# Side-chain replacements in a nanobody against a PqqD family protein

The target is a PqqD family protein from Bacillota.

Target sequence: MYDFTKPKQKTLPVKLKNGKVIVLLPPNGYVLEAISEMQSSDETEAVKNIYSVFQQLLNQNKNGFKISRNDVFSYDVEEIQDFIANEYMDFVLSIQKDPN

Starting nanobody, numbered sequentially along the chain: EVQLVESGGGLVQAGGSLRLSCAASVFPFSLYASGWYRQAPGKQRVVVASIRDDGSTKYSNSVKGRFTISRDNAKNTVYLQMNSLKPEDTAVYYCAKVAEVYLGDSELYFYYWGQGTQVTVSS

Folding the sequences together gives this model.
């Protein structure tokens, strides 16, 4: 019997600039849509949205932490872009191509 | 920052050949589709050739039979062999890796671009 309350899931541990370690869960549809909308926007709008996208994906965590706007505003746009494009997207694809 | 490095561009006479390379440090590269795109002065960037993670390829009609895309997953490198070059092929050529992500019945595409390499074909 498959138990949706206790599925094994791939996770992505990250250490934030404030030293807090959070364990990210797979993205939900809202996070994926937010990333997609950011990439289809012009450059000015994409910069405005990147902090919101980063906050949303960090809030998909196993720890139950609430990540505030202030928590993400200390990051440079480029370092958020690098994380999403590399570490996070690798995580997303690994889940979809090899769910275990 | 995503690091795709194109190389192999240059000046060549019509009828000549060039081989473009696109190396990536992103791991694992094999989970992504890849492609070559080009942008002539004053025009939009358009697809030239693509190769999916399963190895299947597609080409624009303007390059079919002349260009060949290939991939070496061990080297995280995608190639474009360009033969029988024409002045119309003059452009900046961009490599892209493409994340193909499924959301329900829809497929989302996330593009990550190199900085480009110039190809100039003299008549």
């Amino acid at each position: 019997m498959y138990d949706f309350t206790k599925p094994k899931q791939k996770t992505l541990p990250v250490k934030l600039k404030n030293g807090k370690v959070i364990v990210l869960l797979p993205p939900n549809g809202y996070v994926l849509e937010a990333i997609s909308e950011m990439q289809s926007s012009d450059e000015t709008e994409a910069v405005k949205n990147i902090y919101s996208v980063f906050q949303q994906l960090l809030n998909q965590n196993k720890n139950g932490f609430k990540i505030s706007r202030n928590d993400v505003f200390s990051y440079d746009v480029e370092e958020i872009q690098d994380f999403i494009a590399n570490e996070y997207m690798d995580f997303v694809l690994s889940i979809q191509k090899d769910p275990n | 920052e995503v690091q795709l490095v194109e190389s192999g561009g240059g000046l060549v006479q019509a009828g000549g050949s060039l081989r473009l390379s696109c190396a990536a440090s992103v791991f694992p590269f094999s989970l992504y589709a890849s492609g070559w795109y080009r942008q002539a002065p004053g025009k939009q960037r358009v697809v030239v050739a693509s190769i999916r993670d399963d190895g299947s390829t597609k080409y624009s009609n303007s390059v079919k039979g002349r260009f060949t895309i290939s991939r070496d997953n061990a080297k995280n490198t995608v190639y474009l062999q360009m033969n029988s070059l024409k002045p119309e092929d003059t452009a900046v050529y961009y490599c892209a890796k493409v994340a193909e992500v499924y959301l329900g019945d829809s497929e989302l595409y996330f593009y990550y671009w190199g900085q480009g390499t110039q190809v100039t074909v003299s008549s």

All structures and binding effects described here are computed predictions, not experimental measurements.

## 1. K97M

The first variant carries K97M in CDR3, and its predicted binding is far weaker than that of its parent, the starting design. Binder K97 only grazes target A85 and N86, yet with methionine the nanobody cannot be placed reliably. Such light contact does not explain the loss, though the charged amine may matter. Lysine stays.

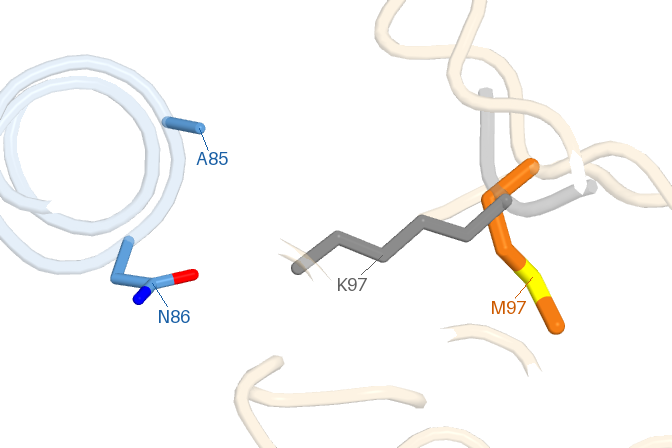
K97M beside target A85 and N86, with the old side chain gray, the new one orange and target residues blue. The close-ups each come from a single predicted structure, whose polar contacts are dashed; the discussion ignores those that don't recur across predictions.

## 2. L108Y

If L108Y is applied to CDR3, binding is predicted to rise sharply. Leucine rests against target L32 and S36. Tyrosine keeps both contacts and also packs against and hydrogen-bonds to target E33, so a ring with a polar tip appears to suit this partly charged helix face.

Elsewhere, binder L31 reaches target D90, binder E100 gains a backbone hydrogen bond with target Q96, and binder L103 shifts from target E33 to L32. This variant becomes the parent.

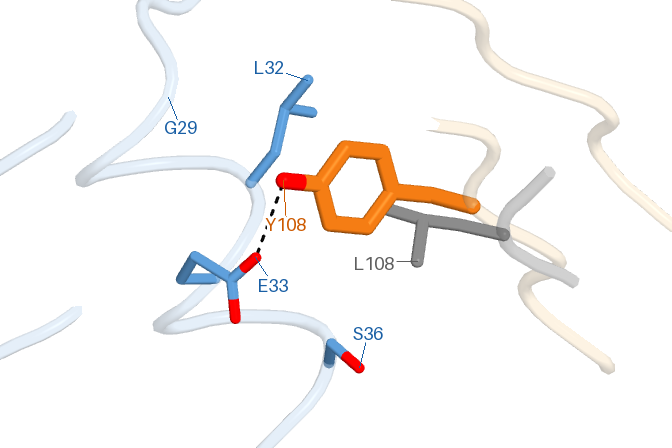
L108Y with target G29, L32, E33 and S36.

## 3. Y32H/Y111E

Relative to the parent, Y32H/Y111E is predicted to strongly disfavor complex formation. In CDR1, Y32 lies against target M89 and L93 and hydrogen-bonds to both the side chain and backbone of target D90. In CDR3, Y111 makes a backbone hydrogen bond with target Q39.

The variant has no dependable binding geometry. Histidine may be too short to replace tyrosine's bonds, but the two replacements cannot be judged separately. Neither is kept.

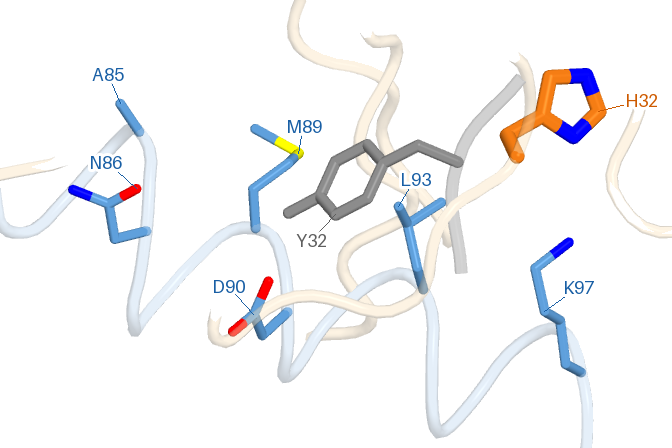
Y32H laid onto the parent's pose, with target residues including M89, D90 and L93.

## 4. F110Y

F110Y against the parent: far weaker predicted binding. F110 in CDR3 nestles among target L32, I35, S36, Q39 and M89. Adding a hydroxyl leaves the complex without a reliable model, plausibly because this largely nonpolar site offers it neither room nor a suitable partner. Phenylalanine stays.

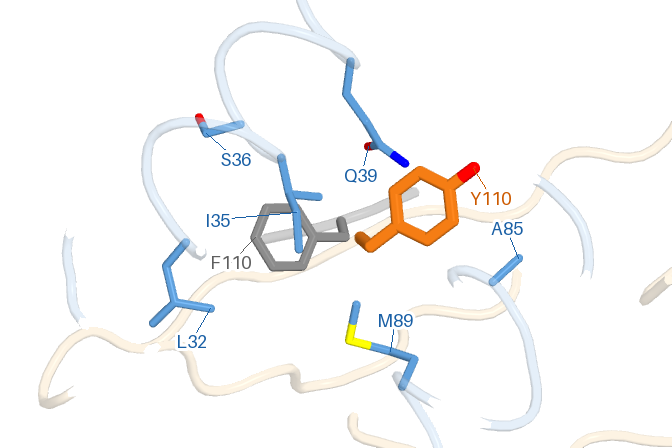
F110Y laid onto the parent's pose, among target L32, I35, S36, Q39, A85 and M89.

## 5. L31S

The variant assessed here is L31S, in CDR1, and its computed binding is far weaker than the parent's. Leucine touches target D90, L93 and K97 along a helix, whereas the serine variant finds no convincing placement. A small polar side chain probably cannot cover target L93 and the aliphatic parts of its charged neighbors. Leucine is retained.

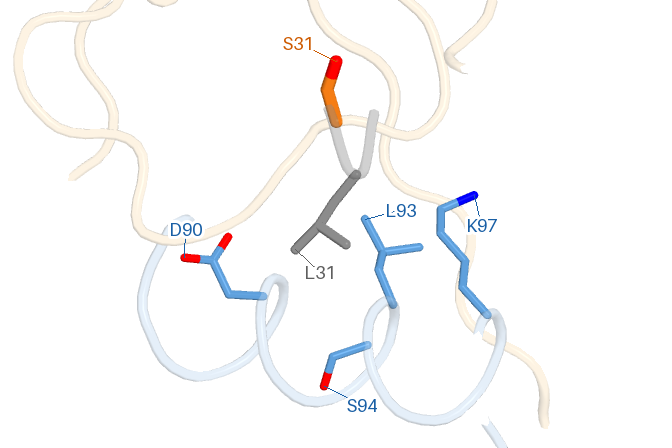
L31S superimposed on the parent's pose, near target D90, L93, S94 and K97.

## 6. V101R

If V101R is introduced into CDR3, binding is expected to fall steeply. Valine contacts two hydrophobic target residues, L32 and V92. With arginine the bound arrangement becomes uncertain, suggesting that a long, charged side chain fits poorly between them. The parent is unchanged.

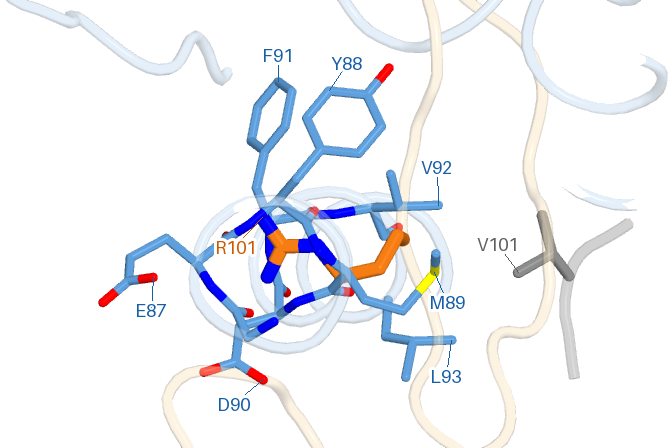
V101R laid onto the parent's pose, with the target segment from N86 to L93.

## 7. P28K/L103Y

Relative to the parent, P28K/L103Y seems to favor complex formation in the model. In CDR1, proline only brushes target D90, while lysine packs against it and makes a backbone hydrogen bond, though no salt bridge appears. In CDR3, tyrosine keeps leucine's contacts with target N28 and L32, and adds packing on target G29 and a hydrogen bond to its backbone.

Binder E1 also loses a like-charge approach to target E78, and binder D53 stops packing against target K97. Either replacement could account for the gain, and both pass into the new parent.

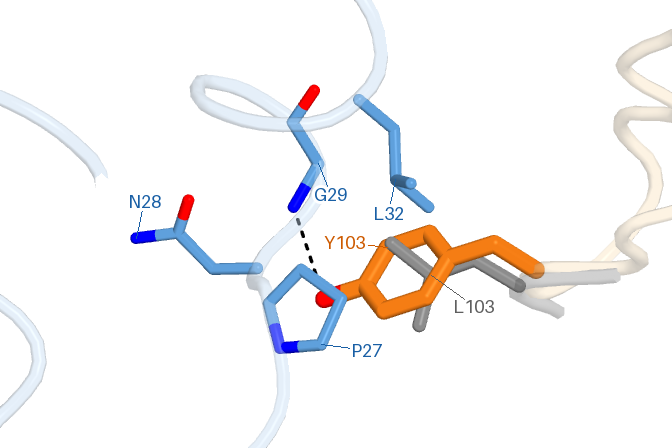
L103Y with target P27, N28, G29 and L32.

## 8. K97D/E100D

K97D/E100D, both in CDR3, against the parent: much weaker predicted binding. In this parent, binder K97 hydrogen-bonds to target N86 and the backbone of target A85, whereas aspartate makes no lasting contact. Binder D100 preserves the backbone bond that E100 makes with target Q96.

Binder V2 gains contact with target A85, but binder Y32 loses its bond to the backbone of target D90. Together with K97M, this points to the missing lysine as the likelier cause, although E100D is not tested alone. Both are dropped.

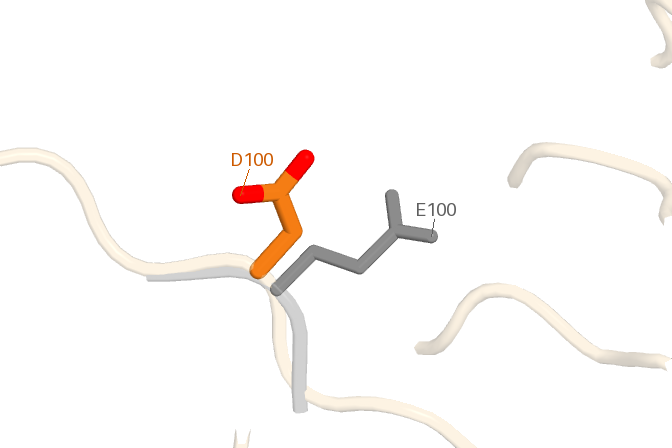
E100D, with no target residue near enough to be drawn.

## 9. L31D

Here the replacement is L31D, and modelled binding is far weaker than the parent's. Of leucine's target partners, D90, L93 and K97, aspartate packs only against L93, and it brings a negative charge close to D90.

Binder Y32 trades its bonds with target D90 for one to the backbone of target A85, binder K97 loses its own bond there, and binder E1 again approaches target E78. As serine also fares badly, lost hydrophobic coverage is the likely common cause, with repulsion adding to it here. Leucine stays.

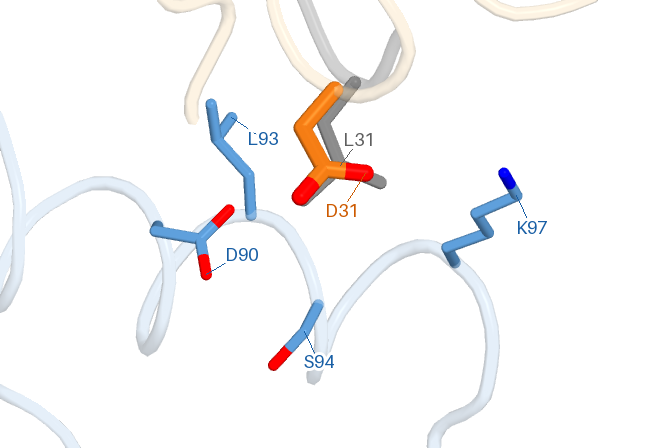
L31D beside target D90, L93, S94 and K97.

## 10. A99L

If A99L is made in CDR3, predicted binding drops sharply. Leucine touches target M89 and L93 just as alanine does, but binder L31 loses target D90 and L93, and binder Y32 loses target M89. The extra bulk seems to displace CDR1 from the helix, and a new salt bridge between binder K97 and target D90 does not compensate. Alanine is kept.

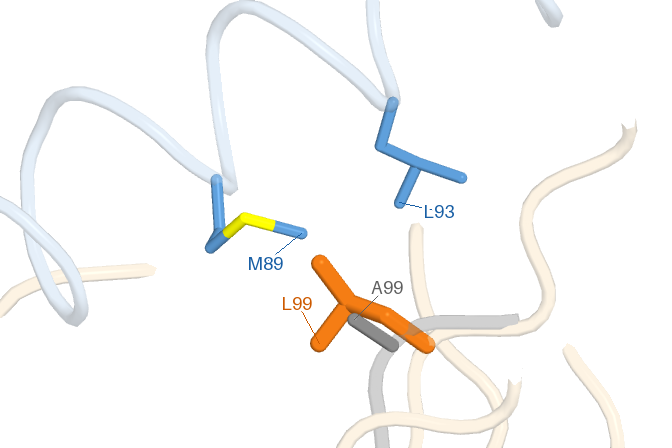
A99L with target M89 and L93.

## 11. A99W

Compared with the parent, A99W is computed to strongly disfavor the complex. Tryptophan retains target M89 and L93, reaches A85 and hydrogen-bonds to D90, while binder L31 gains a backbone bond with target K97. Yet binder L31 and Y32 lose the same packing as with A99L. A large residue here apparently gains contacts at its neighbors' expense, and alanine again stays.

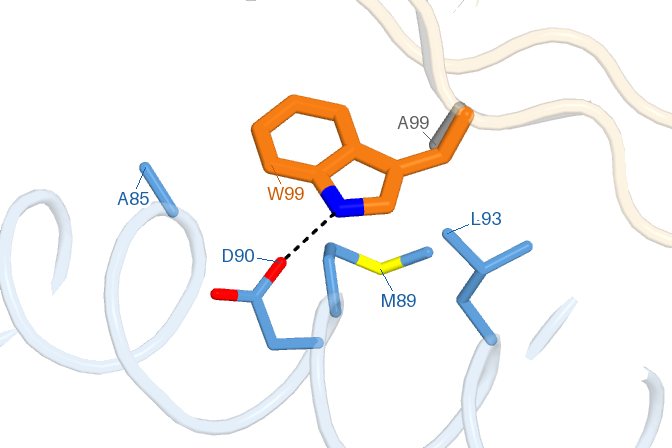
A99W with target A85, M89, D90 and L93.

## 12. Y32R

Y32R against the parent: far weaker computed binding. Arginine keeps contact with target L93, forms a salt bridge with D90 and bonds to the backbone of A85. It gives up tyrosine's packing on target M89 and its bond to the D90 backbone, and binder K97 loses its bonds to target A85 and N86. Charge pairing seems a poor substitute for the fit of the ring and hydroxyl, so tyrosine remains.

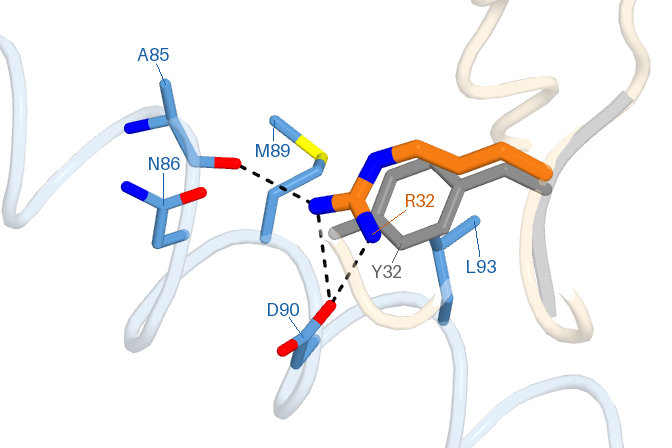
Y32R among target A85, N86, M89, D90 and L93.

## 13. Y111F

The Y111F variant has predicted binding about on par with the parent's. Both residues hydrogen-bond to target Q39 through the binder's backbone, which presumably makes the hydroxyl dispensable. The parent keeps its tyrosine.

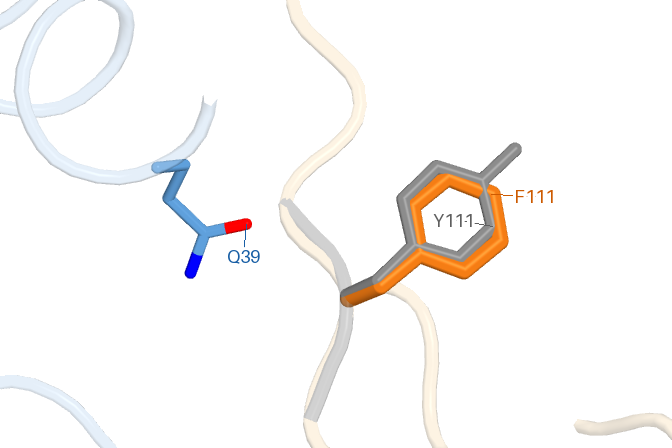
Y111F beside target Q39.

## 14. S34M

If S34M is applied to CDR1, binding is predicted to go up. Neither serine nor methionine makes a persistent contact with the target, so direct contacts do not explain the gain. Methionine might support the binding loops from within the nanobody, but that is conjecture. This variant becomes the parent.

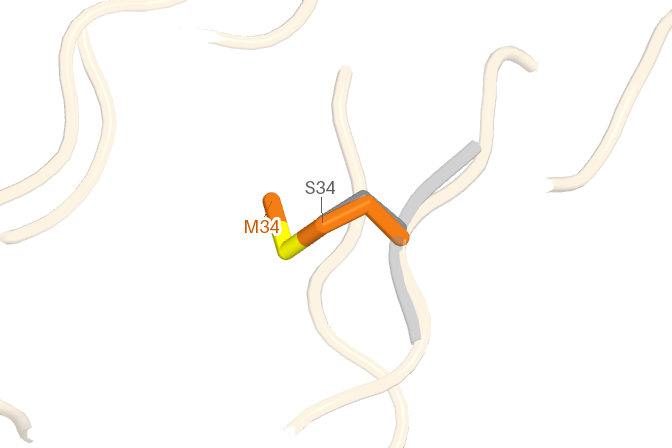
S34M, with no target residue close enough to be shown.

## 15. F110S

Relative to the parent, F110S is expected to strongly disfavor complex formation. Serine removes the ring that lies among target L32, I35, S36, Q39 and M89, and no trustworthy complex emerges. Read alongside F110Y, this suggests that the site needs both bulk and a nonpolar tip. Phenylalanine is retained.

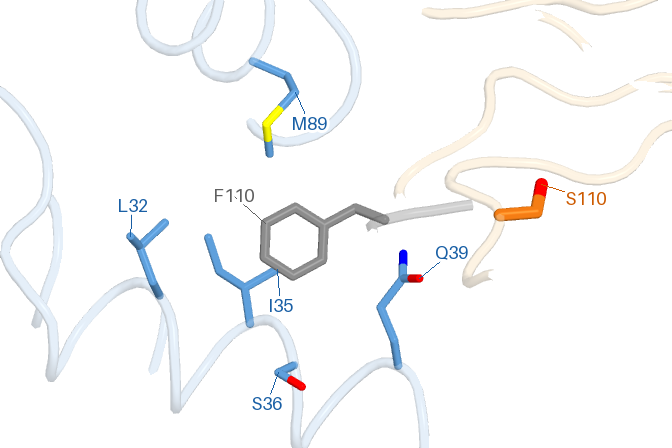
F110S superimposed on the parent's pose, with target L32, I35, S36, Q39 and M89.

## 16. Y108N

Y108N against the parent: weaker predicted binding. Tyrosine spans target L32, E33 and S36 and hydrogen-bonds to E33, while asparagine holds no consistent contact. Binder L31 also loses target S94, binder Y103 loses target N28, and binder E100 loses its backbone bond with target Q96. Hydrogen-bonding ability without the ring's reach appears insufficient, and tyrosine stays.

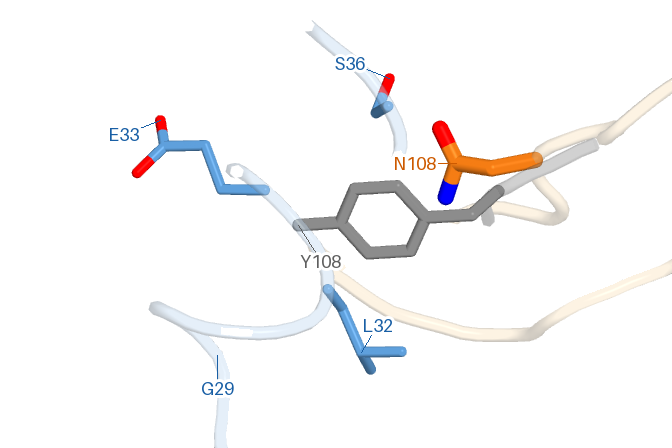
Y108N with target G29, L32, E33 and S36.

## What the target wants from a binder

The best design overall is variant 14, which carries P28K/S34M/L103Y/L108Y. It is predicted to bind far better than the starting nanobody, and its interface is modelled with confidence.

Final sequence: EVQLVESGGGLVQAGGSLRLSCAASVFKFSLYAMGWYRQAPGKQRVVVASIRDDGSTKYSNSVKGRFTISRDNAKNTVYLQMNSLKPEDTAVYYCAKVAEVYYGDSEYYFYYWGQGTQVTVSS

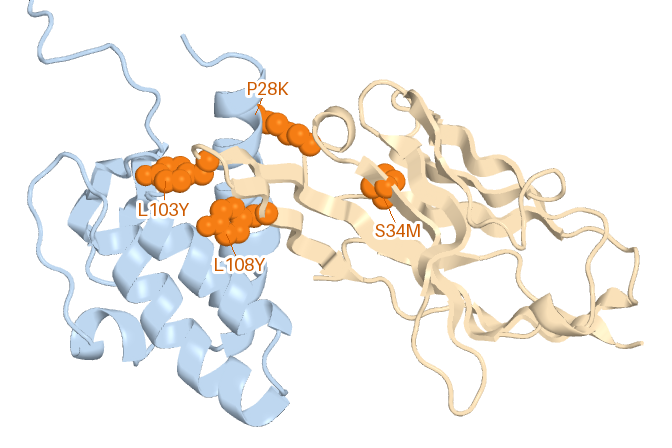
The whole final complex, with the target pale blue, the binder pale orange and the P28K/S34M/L103Y/L108Y side chains as orange spheres.

The predictions favor closely fitted nonpolar contact with two helical stretches of the target, G29 to Q39 and A85 to K97. On the binder, this means phenylalanine at 110, leucine at 31, a compact hydrophobic residue such as valine at 101, and a small alanine at 99 that leaves room for CDR1.

Around these, they favor tyrosines that both pack and hydrogen-bond: binder Y32 with target D90, and binder Y108 with target E33. Lysine is preferred at binder position 97, facing target A85 and N86. Binder K28 and Y103 are supported only as a pair, M34 helps without a steady target contact, and position 111 accepts tyrosine or phenylalanine.

The changes to avoid in the binder, according to the predictions, are small polar or acidic residues at 31, arginine at 32 or 101, loss of the lysine at 97, bulk at 99, a short polar residue at 108, and either an added hydroxyl or a missing ring at 110. A new hydrogen bond or salt bridge is not expected to pay when it costs the packing of binder L31 and Y32.